# Editing a minibinder against a tail fiber assembly protein

The starting design was a 63-residue minibinder, and its target was a tail fiber assembly protein from Ralstonia pseudosolanacearum.

Target sequence: MMTVEHLAYVLAQAYPTLARGRDYWVSHPVDSTTLEQIGPPWIPVWLPADPPKPTDDDIARLCSLHCEAATRHVLGTEMRAKRDALLAEADRLVLKAEDAEDPDQLTAARRYRKALRDLPQQAGFPDAVEWPAMPASLTV

Starting binder: GRTLRVEVLRRLPDGSFRVKIDGKPVRLDPAHFPPEEASIGRRIMRALAAQPRAKTIEVELPA

The predicted pose of the binder on its target:
């Protein structure tokens, strides 16, 4: 199911002079209990008279045109969010190694953190990410 | 359009809302909107907060 971020990216490409949140709003329906997405995204608000709001056929065409770039953009955002969560843990592991005054543990923790920081520089990012392994000696 | 009809399903203690817009259930969360004055999402949430007993509101949006 297409995400709201996919549609927002497509609209940003198609309408470079318009701003999400200012000129239009993109949303998706959610389950009232789980808050999970239960339907495709849509454009509940479109303020400009010119250009007019894209029709459903326009949106389908624009999504097809920008499909690969939008997919890579969304995937990259997801990979960075996952990396950021792991970086928060890696920072904690470096601090723990410093407090333990263990140079081998500190070297391993810093290497892991650096690999996470450098993750977006991988040739395969975001399509084929190689996740650094957390060193076994650093698990709690 | 310039006026958005919002039906309130539930007002949550954290300041978020569950609403219907265009017949579709939507979550409005202050963490998900930019702080810009012209932000559509923030305008909707401000209007909902200003009318705490309303079950349906009409939000006027600038052209």
């Amino acid at each position: 199911m297409m995400t709201v971020e996919h549609l927002a990216y497509v609209l940003a490409q198609a309408y470079p002079t318009l701003a999400r949140g200012r000129d239009y709003w993109v949303s998706h329906p959610v389950d009232s209990t789980t808050l999970e997405q239960i339907g495709p995204p849509w454009i509940p608000v479109w303020l400009p008279a010119d250009p007019p709001k894209p029709t459903d056929d326009d949106i389908a065409r624009l999504c097809s045109l920008h499909c690969e770039a939008a997919t890579r953009h969304v995937l990259g955002t997801e990979m960075r969010a996952k990396r950021d969560a792991l970086l928060a843990e890696a920072d904690r592991l470096v601090l723990k190694a410093e407090d333990a005054e263990d140079p081998d543990q500190l070297t391993a923790a810093r290497r892991y953190r650096k690999a996470l920081r450098d993750l977006p520089q991988q040739a395969g990012f975001p399509d084929a990410v190689e996740w650094p392994a957390m060193p076994a000696s650093l698990t709690v | 359009g310039r006026t958005l009809r919002v039906e309130v399903l539930r007002r949550l203690p954290d300041g978020s809302f569950r609403v219907k817009i265009d017949g579709k259930p939507v979550r409005l969360d202050p963490a998900h909107f930019p702080p810009e004055e012209a932000s559509i999402g923030r305008r909707i949430m401000r209007a909902l907060a200003a009318q705490p007993r309303a079950k349906t509101i009409e939000v006027e949006l600038p052209a």

The binder sat against a stretch of target loops. Its third strand made a backbone hydrogen bond to the target's Val30, and its helix made another to the target's Gly21. Mostly nonpolar side chains gathered around the target's Trp25 and Trp42, while the first and last strands reached a patch formed by the target's Val45 and Leu47.

Each design was built on the best one so far, called the template, and compared with it. All structures, gains, losses and neutral results described here are computational estimates, not measurements.

## Arg18→Lys + Ile21→Gln + Arg27→Gln + Phe33→Glu

The binder's Arg18 hydrogen-bonded to the backbone of target Ser32 and, like Arg27, touched target Leu35. Its Ile21 lay against both target tryptophans, and its Phe33 against target Trp25. Replacing all four gave a large predicted loss, with no reliable binding pose. Polar groups probably made poor partners for the tryptophan rings, though no single edit can be blamed.

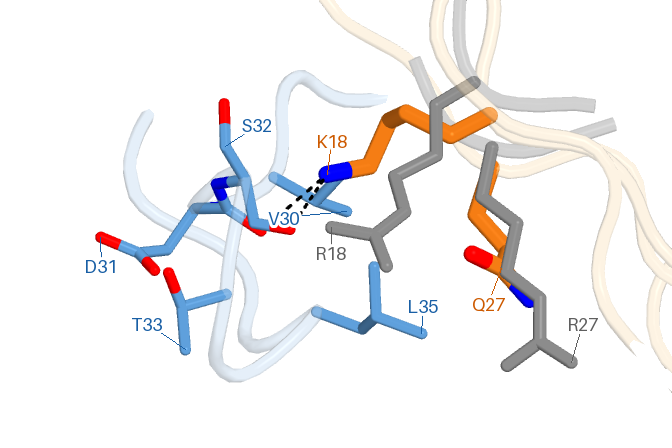
Arg18→Lys and Arg27→Gln, with old side chains in gray, new ones in orange and target residues, including Ser32 and Leu35, in blue. Here and below, any dashes link polar atoms that lie close in one sampled model; only those that persist from model to model count as bonds in the text.

## Val26→Ala

Val26, on the binder's third strand, rested against target Trp42. Trimming it to alanine was predicted to be strongly deleterious, and the binder could no longer be placed with confidence. Valine's branched side chain both covers nonpolar surface and favors a strand, so either property may have been missed.

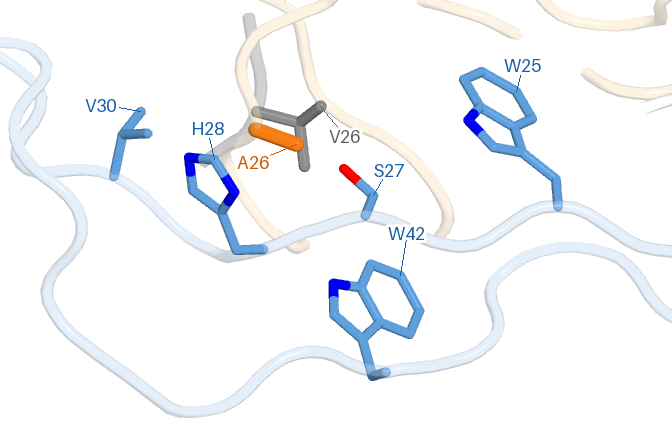
Val26→Ala beside target Trp25, Val30 and Trp42.

## Asp22→Tyr

Asp22, in a binder loop, touched target Trp42 and hydrogen-bonded to it. Tyrosine here brought a large predicted loss and left the pose uncertain. A small carboxylate can accept a hydrogen bond from the tryptophan's ring NH, an arrangement that the bulkier tyrosine probably could not reproduce.

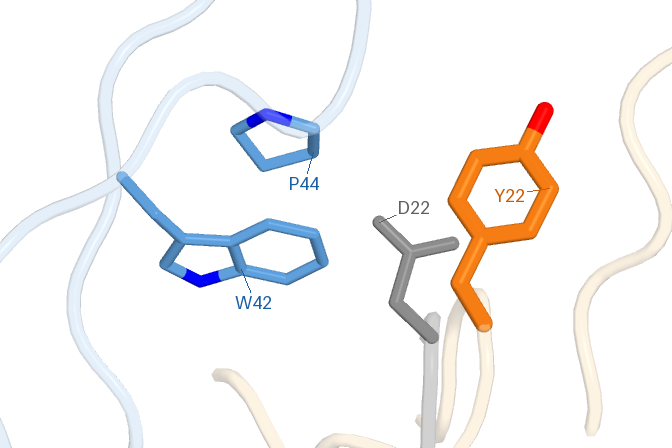
Asp22→Tyr near target Trp42 and Pro44.

## Pro25→Leu

The binder's Pro25 made the third strand's backbone hydrogen bond to target Val30. Leucine in its place was predicted to be beneficial, and this design became the template.

The hydrogen bond remained, and the new side chain lay against target Val30 and Ser32. Binder Lys24 also reached target Pro29, and binder Val26 reached target Trp25, while Arg18 lost its hydrogen bond and Arg27 left target Leu35. Leucine likely helped by covering more surface, and it may also suit a strand better than proline does.

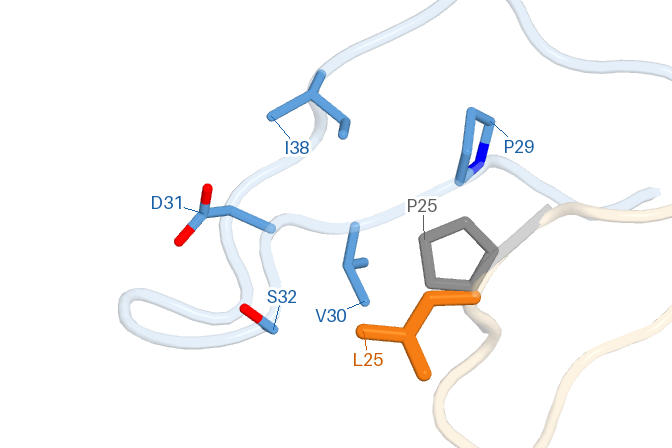
Pro25→Leu with target Pro29, Val30 and Ser32.

## Ile21→Leu + Asp22→Asn + Phe33→Leu + Ile44→Leu

The binder's Ile21, Phe33 and Ile44 all touched target Trp25, while its Asp22 bonded to target Trp42. Together, these edits were predicted to be strongly deleterious, and no dependable pose emerged. Each swap was chemically mild, which suggests that exact shape matters around the tryptophans, although losing the aspartate's charge could also be responsible.

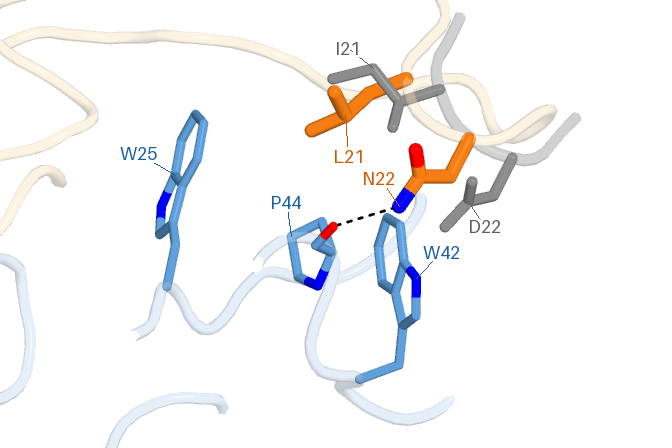
Ile21→Leu and Asp22→Asn near target Trp25, Trp42 and Pro44.

## Leu25→Phe

Binder Leu25 bonded to the backbone of target Val30 and touched both that residue and target Ser32. Phenylalanine was predicted to be neutral, so the template kept leucine. The ring made the same contacts, and binder Pro62 picked up target Leu47. There seems to be room here for a larger hydrophobic group, but little more for it to cover.

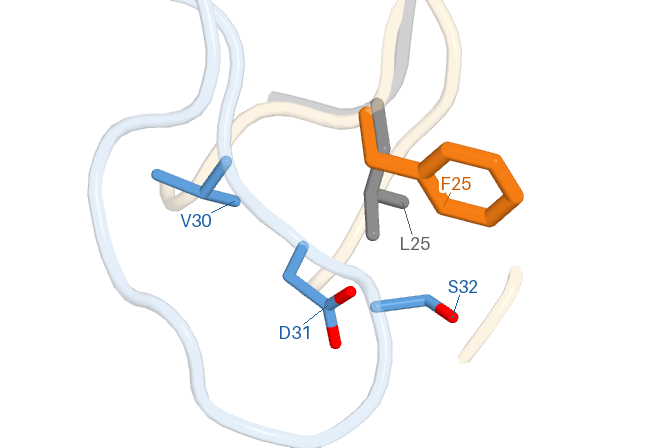
Leu25→Phe beside target Val30, Asp31 and Ser32.

## Ile21→Leu + Asp22→Asn + Leu25→Pro + Leu28→Phe

In the template, Ile21 and Leu28 touched target Trp25, Asp22 bonded to target Trp42, and Leu25 lay along target Val30 and Ser32. The combination was a large predicted loss.

Binder Leu21 met target Pro44 instead of Trp25, and Asn22 only grazed target Trp42, without a hydrogen bond. Binder Pro25 kept just the backbone bond, while Phe28 still touched target Trp25. Looser contact with both tryptophans plausibly added to the cost of restoring proline.

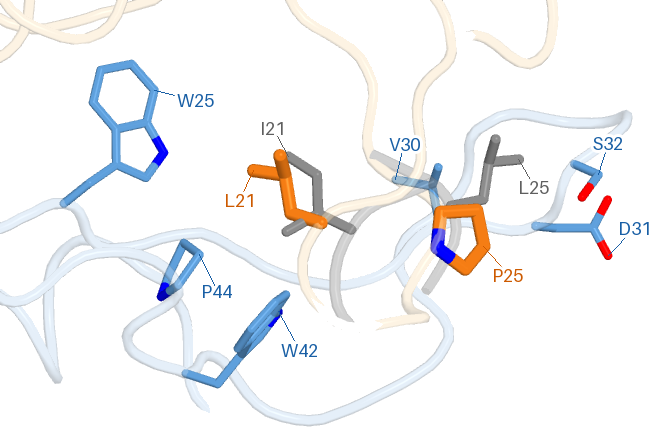
Leu25→Pro and Ile21→Leu with target Trp25, Val30, Trp42 and Pro44.

## Leu4→Ile + Arg18→Asn + Asp22→Asn + Leu25→Pro

Binder Leu4 touched target Val45, Arg18 touched target Leu35, Asp22 bonded to target Trp42, and Leu25 covered target Val30 and Ser32. This set was predicted to be strongly deleterious, with no trustworthy pose. Asp22→Asn had now appeared in three large losses, which casts suspicion on it, but it always came with other edits.

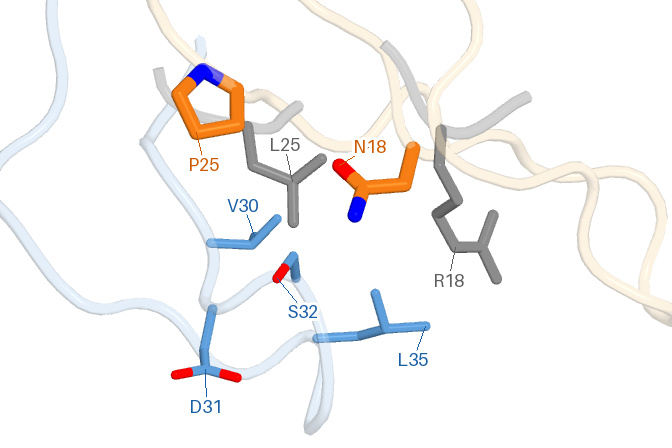
Leu25→Pro and Arg18→Asn near target Val30, Ser32 and Leu35.

## Glu36→Ala

Glu36 sat in a binder loop without lasting contact with the target. Alanine was predicted to be neutral, and the template stayed as it was. The new residue made no steady contact either, which probably explains the result. Elsewhere, binder Arg2 gained a hydrogen bond to the backbone of target Trp46 and a contact with target Leu47, to no evident benefit.

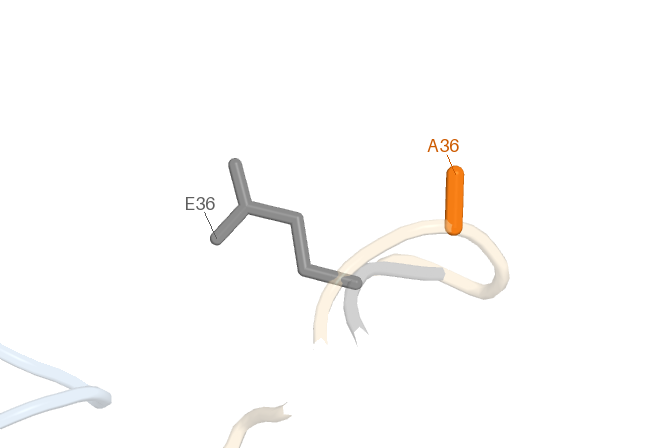
Glu36→Ala, with no target residue close enough to be drawn.

## Ile40→Val

Ile40, on the binder's helix, bonded to the backbone of target Gly21 and nestled among the target's Gly21, Arg22, Tyr24, Trp25, Val45 and Leu47. Shortening it to valine was a predicted loss. The backbone bond survived, but the side chain reached only target Trp25 and Val45. Isoleucine's extra carbon apparently helps fill this hollow.

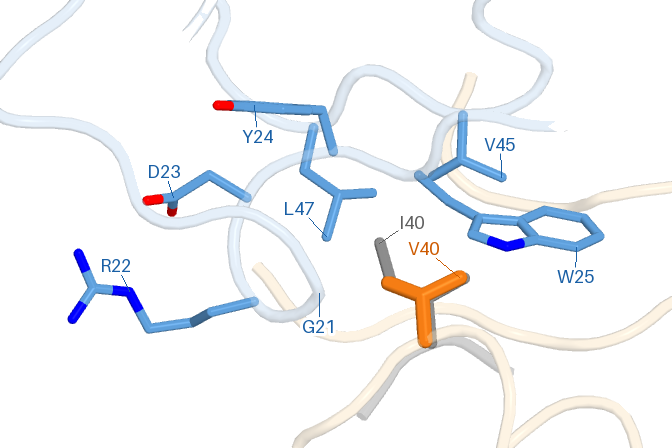
Ile40→Val among target Gly21, Tyr24, Trp25, Val45 and Leu47.

## Leu4→Phe + Val26→Ala + Leu28→Tyr + Ile40→Ser

Binder Leu4 met target Val45, Val26 touched both target tryptophans, Leu28 touched target Trp25, and Ile40 filled the adjoining hollow. The result was a large predicted loss without a well-defined pose. Val26→Ala had already been costly alone, and a small, polar serine probably left the hollow underfilled. The two aromatic edits cannot be judged separately.

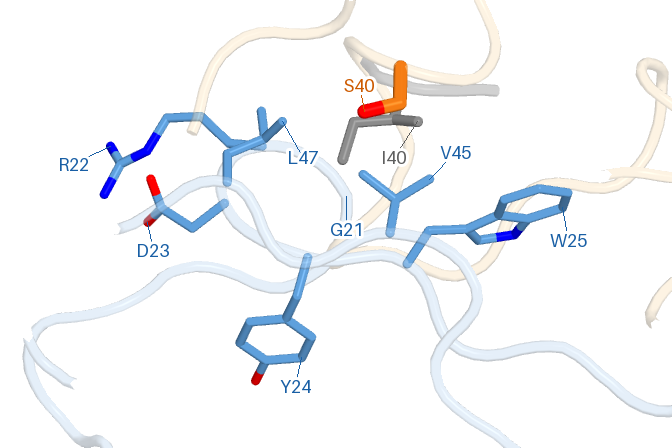
Ile40→Ser, laid onto the earlier design's pose, with target Gly21, Trp25, Val45 and Leu47.

## Arg18→Gly + Leu25→Gln + Val26→Leu + Ile40→Glu

Binder Arg18 touched target Leu35, Leu25 touched target Val30 and Ser32, Val26 met the tryptophans, and Ile40 occupied the hollow. These edits were predicted to be strongly deleterious, leaving the binder's placement unresolved. Burying glutamate's charge in a largely nonpolar site is a likely cause, and glycine may also have loosened the second strand.

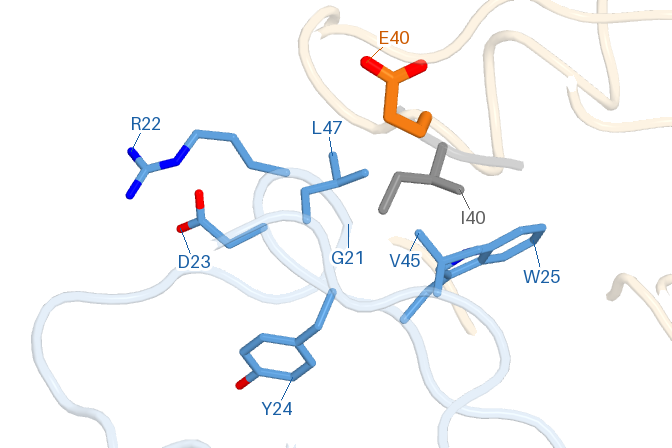
Ile40→Glu among target Arg22, Tyr24, Trp25, Val45 and Leu47.

## Arg2→Val + Glu36→Ala + Glu37→Asp + Ser39→Pro

The binder's Arg2, Glu36 and Glu37 had no persistent target contacts, and Ser39, at the start of its helix, only brushed target Gly21. The combination was a predicted gain, and all four edits entered the template.

Binder Val2 now lay against target Leu47, and Pro39 against target Arg22, while Ala36 and Asp37 stayed out of contact. Binder Ala38 reached target Gly21, Ile21 regained target Trp42, and Arg27 met target Val30, though Val26 lost target Trp25. Valine may have extended the nonpolar interface, and proline may have steadied the helix's first turn, but neither was tested alone.

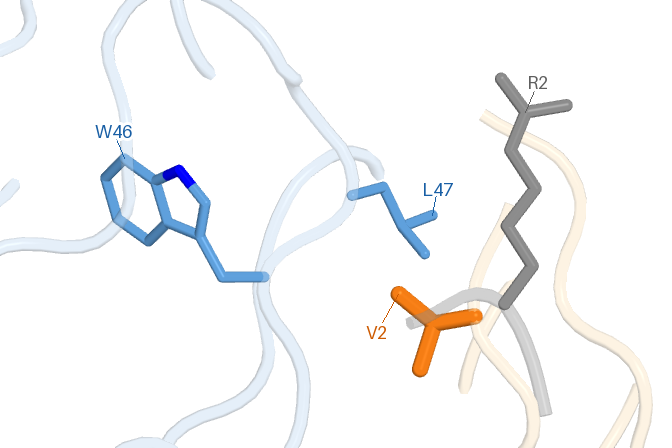
Arg2→Val beside target Trp46 and Leu47.

## Arg27→Tyr

Arg27, on the binder's third strand, touched target Val30 in the new template. Tyrosine was predicted to be neutral and was not kept. It met target Leu35 instead, and binder Arg18 recovered its bond to target Ser32. Binder Ala36 and Asp37 engaged target Arg20, the latter through a salt bridge, while Ala38 and Pro39 lost their contacts. These exchanges may have roughly cancelled.

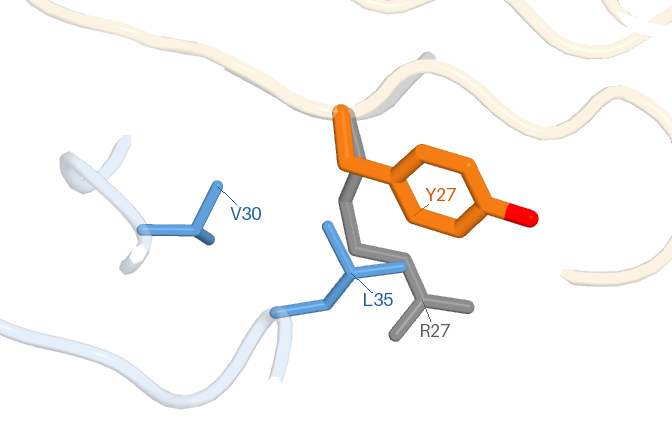
Arg27→Tyr with target Val30 and Leu35.

## Arg10→Lys + Leu25→Val + Arg27→Asp + Phe33→Tyr

Binder Arg10 had no regular target partner, Leu25 touched target Val30 and Ser32, Arg27 touched target Val30, and Phe33 met target Trp25. The predicted effect was neutral, leaving the template unchanged.

Binder Val25 kept the backbone bond and the contact with target Ser32, Asp27 touched target Leu35, and Tyr33 stayed on target Trp25. Retaining a nonpolar residue at position 25 and an aromatic ring at 33 probably preserved what mattered.

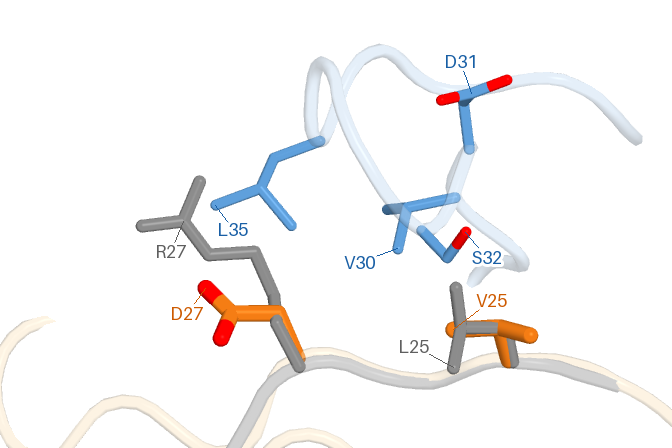
Leu25→Val and Arg27→Asp near target Val30, Ser32 and Leu35.

## Val2→Glu + Phe33→Met + Leu61→Arg + Ala63→Glu

Binder Val2 rested on target Leu47, which Ala63 only skimmed. Binder Leu61 touched target Val45, and Phe33 touched target Trp25. Changing all four produced a large predicted loss and no convincing pose. Three new charges beside a nonpolar patch were probably unfavorable, and removing the aromatic ring may have contributed.

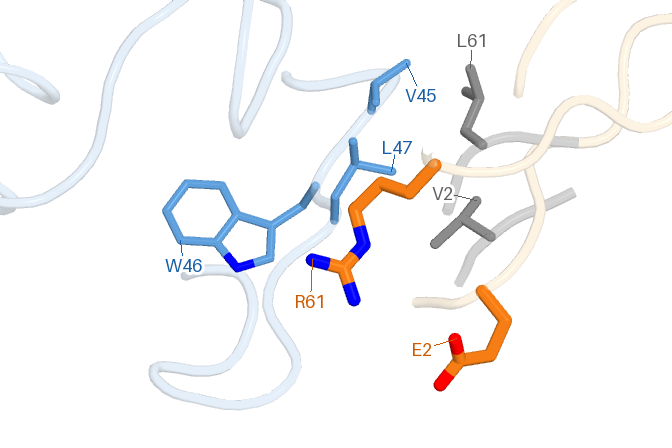
Leu61→Arg and Val2→Glu beside target Val45, Trp46 and Leu47.

## What this target wants from a binder

The best design overall carried Arg2→Val + Pro25→Leu + Glu36→Ala + Glu37→Asp + Ser39→Pro. It was a predicted gain over the start, with a confidently modelled interface.

Final binder: GVTLRVEVLRRLPDGSFRVKIDGKLVRLDPAHFPPADAPIGRRIMRALAAQPRAKTIEVELPA

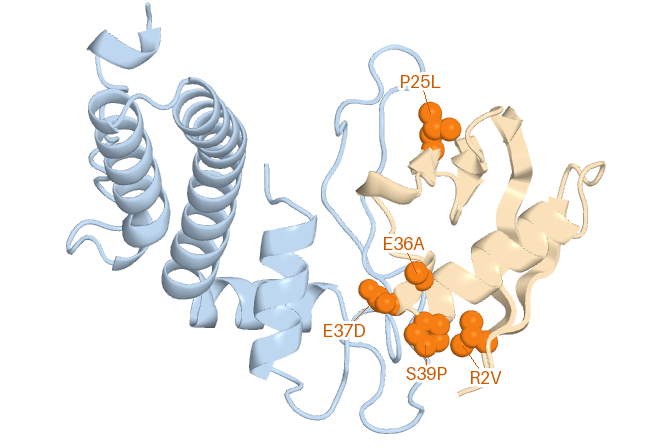
The whole final complex, with the target in pale blue, the binder in pale orange and side chains that differ from the start as orange spheres.

The predictions favor a close, mostly nonpolar fit around the target's Trp25 and Trp42. Single edits give the firmest evidence for three binder residues: Ile40 filling the hollow beside target Trp25, Val26 against target Trp42, and Asp22 hydrogen-bonding to that same ring. The binder's Ile21, Leu28, Phe33 and Ile44 complete the cluster, though they were changed only in combinations.

At binder position 25, the predictions favor a hydrophobic side chain such as leucine or phenylalanine over proline, alongside the backbone bond to target Val30. More tentatively, they favor nonpolar residues at binder positions 2, 4 and 61, facing target Val45 and Leu47. Binder positions 27 and 36 appear more permissive.

The changes to avoid are shrinking the binder's Val26 or Ile40, giving up the hydrogen bond from its Asp22 and, judging from combined edits, replacing its nonpolar contact residues with polar or charged ones.